# Mutating a minibinder against an outer membrane β-barrel protein

The target is an outer membrane protein beta-barrel domain-containing protein from a Pseudomonadota bacterium.

Target sequence: MQRLFLCLALLFASPLFANSKSLFVNGVYAATYGDIGWDQGDWRDNNYSAFRLKAGLQLLRIDFVSLTLGYQKVGFYTAIHKWDGDTKLAFDYRGPLLEVHLFPESLIGFSAAGFWGSGYSFMNTPSQYSAQARAACTGANGCTIESERSSLSVSEYTAYVTVKVARGLQLFAGAGSRNVTGDPEYDFRRGQGNVREKFGDAGKWKESSGLLLLGLRGTTL

Starting binder sequence: MDEIDKNTSEHVKLIFKLMVTEQLLELALEDDDADDEEIEELEEKITDYKEKIAKLAEKFIKYFLNN

Folding the sequences together gives this model.
């Protein structure tokens, strides 16, 4: 599904690249934007704030509507506050996005984006390990699970209100949803050494969560 | 993947640099005391940033077509 949307967007944009002076092949600048933002949300029952970078290129502009193809990176690393000691949670995911901008040059504007990416997460919160991992460790003497590392498949749908604060500078606030599928690999300590193990499809986890976003956009749209 | 991440970070940085430089040029053009050398330097920076952004645009398109 994700690659189908990207293929359709690129096929739609191909004639515009050939015919649009605002998009180019020979080094002439097209209209773009770059975002620095922060988001709040939950990650498997852990509250977090993440740093978010986004950059996009205009594919099409019709009057007050702009469509952009972009790339987004989202990352978080810190020890999660817990009463019983340090717990590390980290994630980093990235990929393409498509974004529609309404009234991009106005005092108040609106944007909506779809994102489809992949990445990695790390977690060492024992209560959140899969039942299969815990069962495998319970059945082996001297076993502990030290961490969970997951490869991620992520989709996001987000919407923003933008406020122009100067030429080429906007503040944005937004909200959205995130859907994550994780394929975990567990680091087991079994007596004399560590063993890494996956549990196939049955070990995968899924999470849907809300996002609250705030940030700054530099733009030439 | 690592290269596209570097290009994204550089793209964001260049956008904000371009924005600031365009604001400085606007202020210089409104200032009766600004000289032609200052305006020319700002215009050269704007052209340079736009060229660098254009090269990054080509890299983004290439990566999306290959991934």
């Amino acid at each position: 599904m994700q690659r189908l949307f990207l293929c359709l967007a690129l096929l739609f944009a191909s004639p515009l690249f050939a015919n649009s002076k605002s998009l180019f092949v020979n080094g002439v600048y097209a209209a773009t934007y770059g975002d620095i933002g922060w988001d709040q949300g939950d990650w498997r029952d852990n509250n977090y704030s993440a740093f978010r970078l986004k950059a996009g290129l205009q594919l099409l502009r019709i009057d007050f509507v702009s469509l952009t193809l972009g790339y987004q990176k989202v990352g978080f690393y810190t020890a999660i506050h817990k009463w019983d000691g340090d717990t590390k949670l980290a994630f980093d995911y990235r990929g393409p996005l498509l974004e529609v901008h309404l009234f991009p040059e106005s005092l108040i504007g609106f944007s909506a984006a779809g994102f489809w990416g992949s990445g990695y997460s790390f977690m060492n919160t024992p209560s959140q390990y899969s039942a299969q991992a815990r069962a495998a460790c319970t059945g082996a003497n001297g076993c502990t699970i030290e961490s969970e590392r997951s490869s991620l498949s992520v989709s996001e749908y987000t919407a923003y209100v933008t406020v122009k604060v100067a030429r080429g500078l906007q503040l944005f606030a937004g909200a959205g949803s995130r859907n994550v599928t994780g394929d975990p690999e567990y680091d087991f300590r079994r007596g004399q050494g560590n063993v890494r193990e996956k549990f196939g499809d049955a070990g995968k986890w899924k999470e849907s969560s809300g996002l609250l976003l705030l940030g700054l956009r530099g733009t030439t749209l | 993947m690592d290269e596209i991440d570097k290009n994204t970070s550089e793209h964001v940085k260049l956008i904000f640099k371009l924005m600031v430089t365009e604001q400085l040029l606007e202020l210089a053009l409104e200032d009766d005391d600004a000289d032609d050398e200052e305006i020319e330097e700002l215009e050269e920076k704007i052209t340079d940033y736009k060229e660098k952004i254009a090269k990054l645009a080509e890299k983004f398109i290439k990566y999306f077509l290959n991934n």

All structures and binding effects here were computed, and none has been checked by experiment.

## 1. M19Q

M19Q, in binder helix 1, was predicted to bind far more tightly than the starting design. Methionine had rested against target G168 and L169. Glutamine kept both contacts and added a hydrogen bond to the backbone of target T219, so engaging that residue may explain the gain. This mutant became the running best.

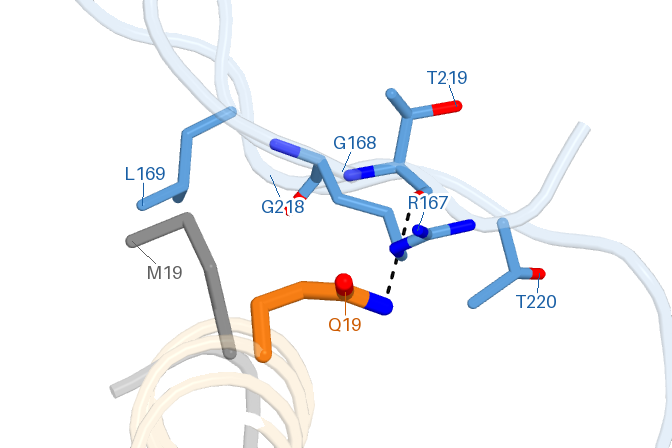
M19Q near target G168, L169 and T219, with the old side chain gray, the new one orange and target residues blue. Only one of the repeated predictions is pictured each time, with dashes for its possible hydrogen bonds; a bond that most other predictions lack is treated as absent in the text.

## 2. F64R

F64R, in helix 2, was predicted to diminish binding sharply. The phenylalanine ring had lain against target L69 and P96, whereas the arginine mutant could not be placed reliably on the target. A charged group probably suited this nonpolar patch poorly, and F64 stayed.

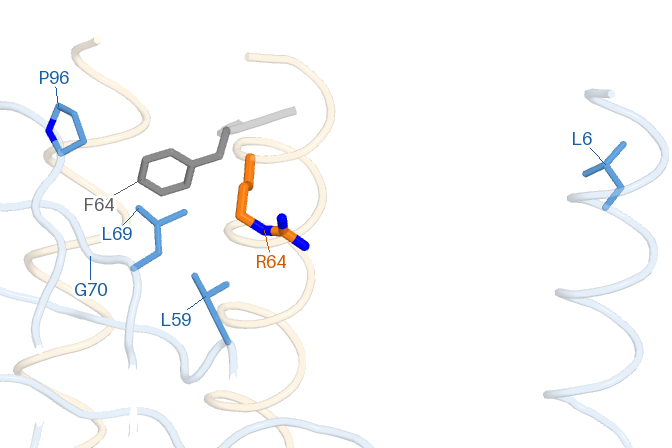
F64R beside target L69, G70 and P96.

## 3. F16Y

F16Y, in helix 1, was far inferior to the running best by the score. Phenylalanine had fitted among target I36, L169 and L216 to G218. Tyrosine kept most of that packing and hydrogen-bonded to the backbone of target G34, L216 and G218, but no longer touched R217. Elsewhere, binder E26 gained contact with target R167, and binder E58 left target F24.

The new bonds may not have repaid the cost of stripping water from a hydroxyl and fitting it into a largely hydrophobic site. F16 was retained.

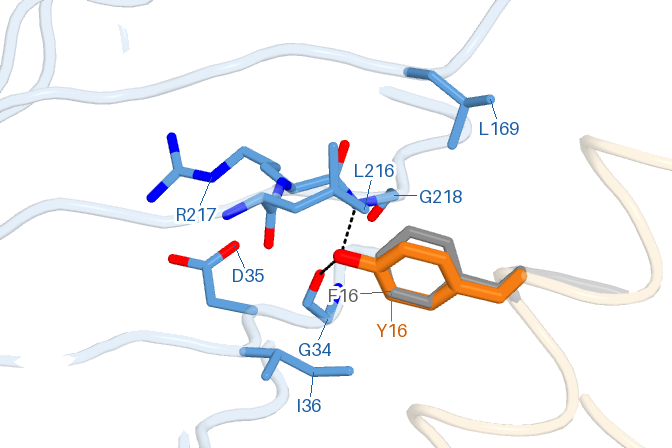
F16Y among target G34, I36, L169 and L216 to G218.

## 4. V12K

V12K, also in helix 1, was predicted to be strongly deleterious. Valine had sat against target G34 and I36, and with lysine the model found no dependable binding arrangement. Glycine lets a helix approach closely, which probably left little room for a long, charged side chain. Valine remained.

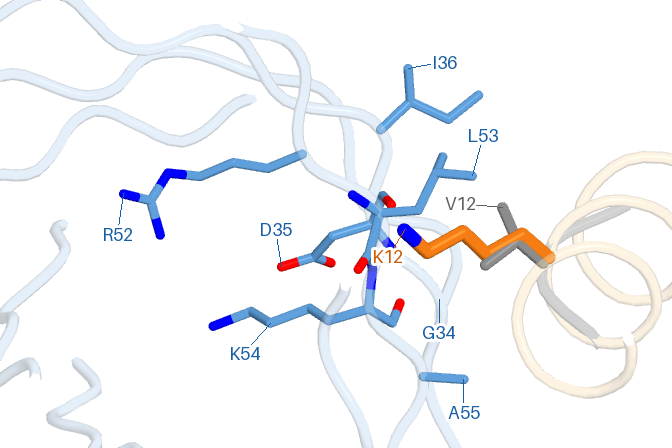
V12K, overlaid on the earlier design's pose, near target G34, I36 and K54.

## 5. Q23N

Q23N, further along helix 1, was predicted to boost binding and was carried forward. Both amides hydrogen-bonded to the backbone of target R167, so the contacts alone did not explain the difference. Asparagine is one methylene shorter and may have given up less flexibility to make the same bond.

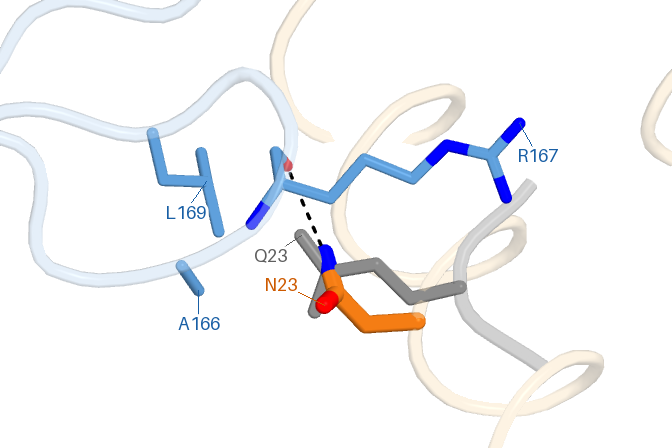
Q23N beside target A166, R167 and L169.

## 6. I15L

I15L, in helix 1, was predicted to be neutral. Leucine preserved isoleucine's packing against target T32 and Y33 but lost G218, while binder D5 picked up target Y71. The site apparently accepted either hydrophobic isomer, and the running best was unchanged.

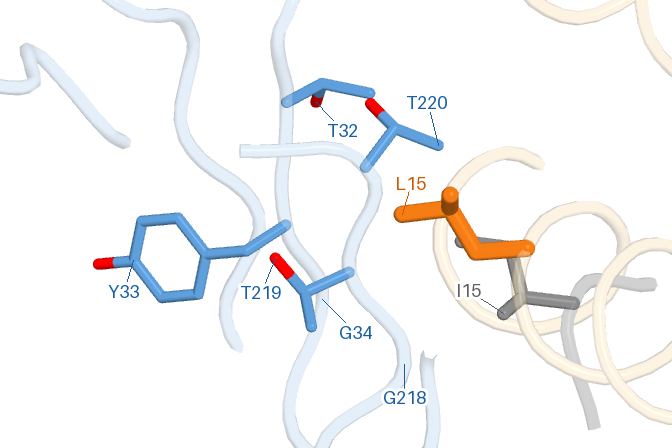
I15L near target T32, Y33 and G218.

## 7. E38L

E38L, in helix 2, was about level with the running best by the score. Neither glutamate nor leucine made lasting contact with the target, so the added hydrophobic surface presumably had nothing to bind. The mutation was not kept.

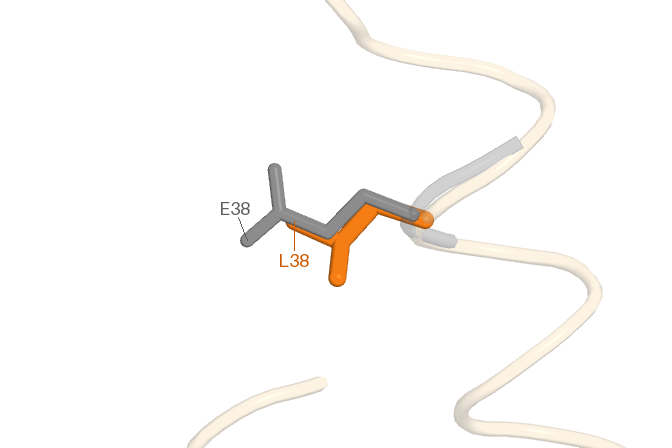
E38L, with no target residue near enough to show.

## 8. F60I

F60I, in helix 2, was predicted to bind much more weakly. Phenylalanine had spanned target L57, L69, G70 and Y71, but isoleucine held none of them steadily. Binder F64 gained contacts with target G70 and Y71, evidently without compensating. Although hydrophobic, the shorter, β-branched side chain probably lacked the necessary reach, and it was discarded.

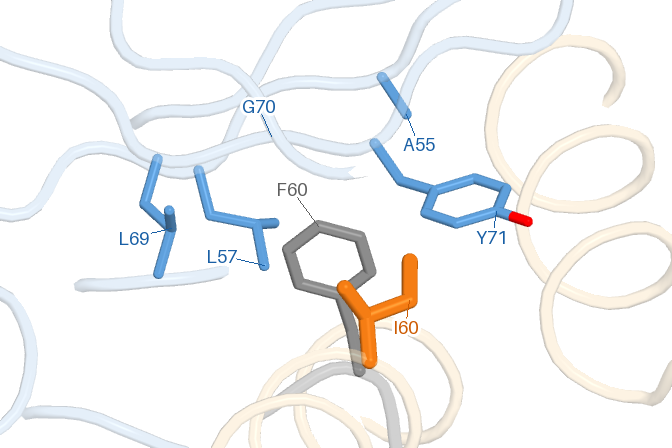
F60I near target L57, L69, G70 and Y71.

## 9. N23D

N23D was predicted to diminish binding. Asparagine's hydrogen bond to the target R167 backbone disappeared, and aspartate only grazed target A166, R167 and L169. The two side chains are similar in size, but a carboxylate cannot donate a hydrogen bond. That suggested a need for a donor here, which both glutamine and asparagine supply. N23 stayed.

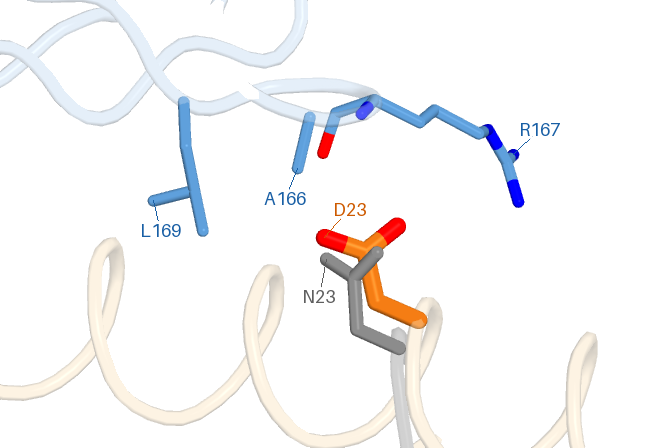
N23D beside target A166, R167 and L169.

## 10. E37D

E37D, in helix 2, left predicted binding essentially unchanged and was not adopted. Neither acid engaged the target consistently. Elsewhere, the salt bridge between binder E22 and target R167 was lost, with no evident penalty.

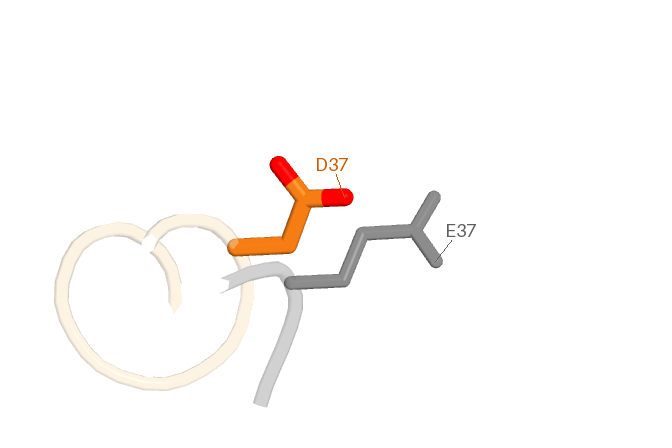
E37D, with no target residue within drawing range.

## 11. I53H

I53H, in helix 2, was inferior by the score. Isoleucine had only brushed target A30 and T32, while histidine packed against T32, so closer contact did not bring a better result. Partly burying a polar ring may have carried a cost, though the contacts left the cause unclear. I53 was kept.

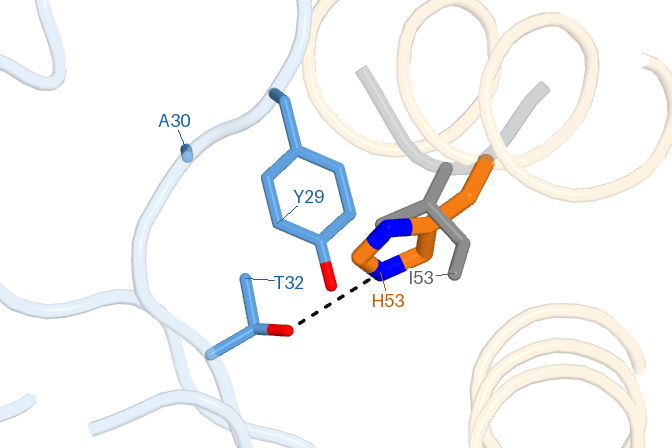
I53H near target Y29, A30 and T32.

## 12. Q19L

Q19L was predicted to bind about as tightly as the running best. Leucine gave up the hydrogen bond to target T219 but packed against G218 and T219 as well as G168 and L169. Binder V12 also lost contact with target G34.

Packing could apparently substitute for the hydrogen bond. Both glutamine and leucine engaged target T219, which the original methionine had not. Q19 remained in place.

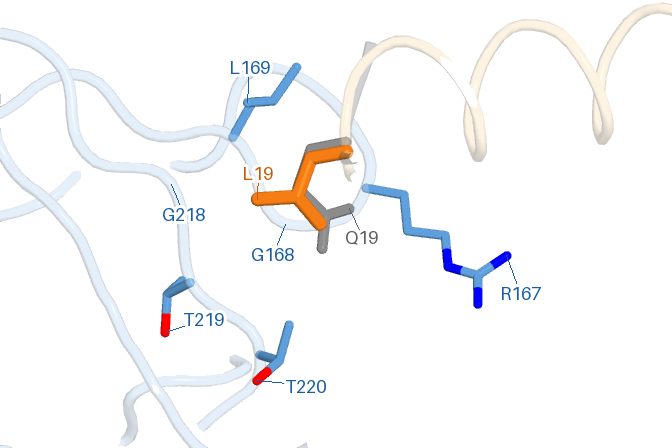
Q19L among target G168, L169, G218 and T219.

## 13. I15L+F60M

I15L+F60M, with one mutation in each helix, was predicted to be beneficial and became the running best. Leucine again held target T32 and Y33 and lost G218. Methionine kept target L57 and added A55, giving up L69, G70 and Y71, while binder F64 gained G70.

Unbranched, flexible methionine may have reached a surface that isoleucine at position 60 could not. I15L alone had been neutral, but F60M was never tried alone, so the gain could have come from F60M or from the pairing.

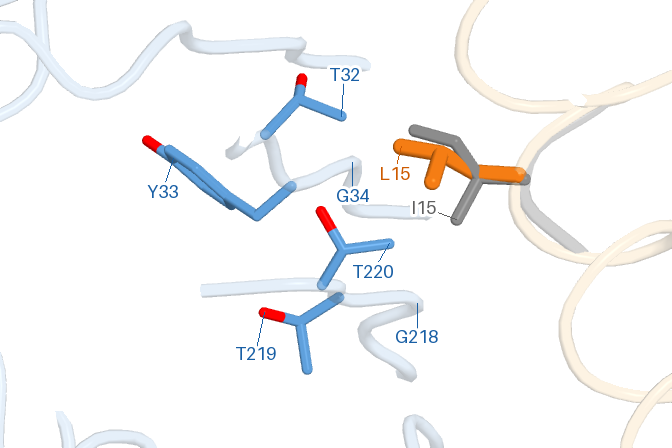
The I15L mutation of the double mutant, near target T32, Y33 and G218.

## 14. E22D

E22D, in helix 1, was predicted to be neutral. Aspartate kept the salt bridge to target R167 but lost glutamate's packing against it, and binder L15 gained contact with target G218. Either acid seemed adequate beside this arginine, so E22 stayed.

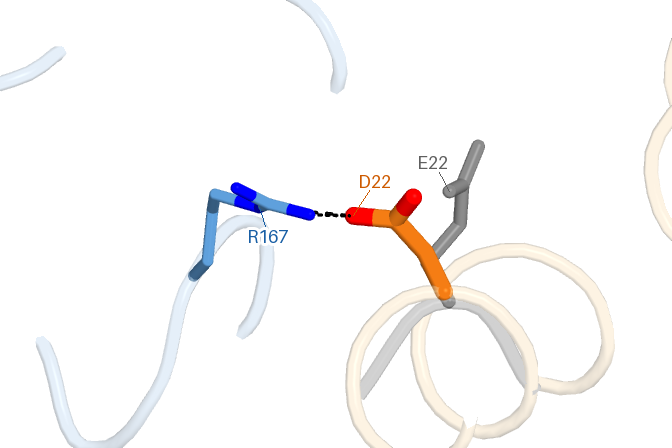
E22D beside target R167.

## 15. A54I

A54I, in helix 2, was neither superior nor inferior by the score and was not taken forward. Alanine had touched target G27, whereas isoleucine touched V28. The extra bulk seemed merely to trade one loop contact for another.

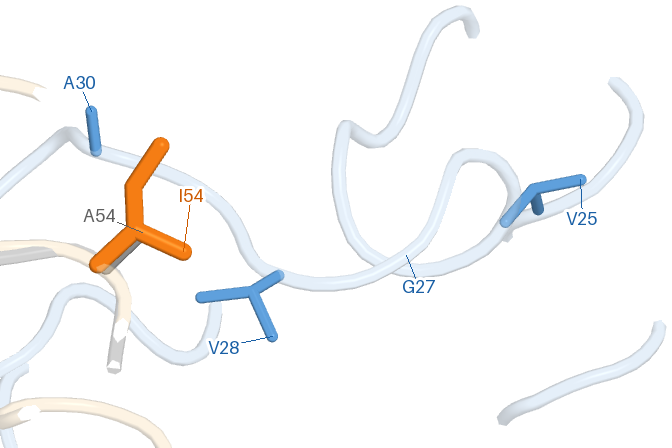
A54I near target V25, G27, V28 and A30.

## The final design

The best design combined I15L+M19Q+Q23N+F60M. It was predicted to bind far more tightly than the starting design, and its interface was modeled with confidence.

Final binder sequence: MDEIDKNTSEHVKLLFKLQVTENLLELALEDDDADDEEIEELEEKITDYKEKIAKLAEKMIKYFLNN

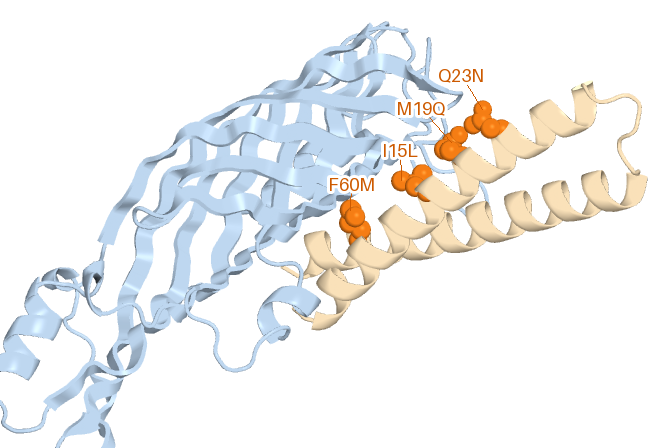
The final complex, with the target pale blue, the binder pale orange and the mutated side chains as orange spheres.

## What this target wants from a binder

The predictions favored nonpolar side chains of the right shape against the target's strands. In binder helix 1, that meant compact valine at 12 against target G34, leucine or isoleucine at 15 against T32 and Y33, and phenylalanine at 16 among I36, L169 and L216. In helix 2, it meant a side chain with reach at 60, methionine or phenylalanine, against target L57, and phenylalanine at 64 against L69 and P96.

Around the target's R167–G168 loop, the models favored glutamine or leucine at binder position 19, reaching target T219, and an amide at 23, preferably asparagine, bonding to the R167 backbone. Binder D5 and H11 also made polar contacts, with target R94 and T32 respectively, but were never varied.

The predictions argued against positive charge at binder positions 12 and 64, tyrosine at 16, aspartate at 23, histidine at 53 and isoleucine at 60. The mutations tried at 22, 37, 38 and 54 made little difference. Added hydrogen bonds or contacts did not by themselves ensure tighter predicted binding, which seemed to depend on matching each side chain's shape and polarity to its site.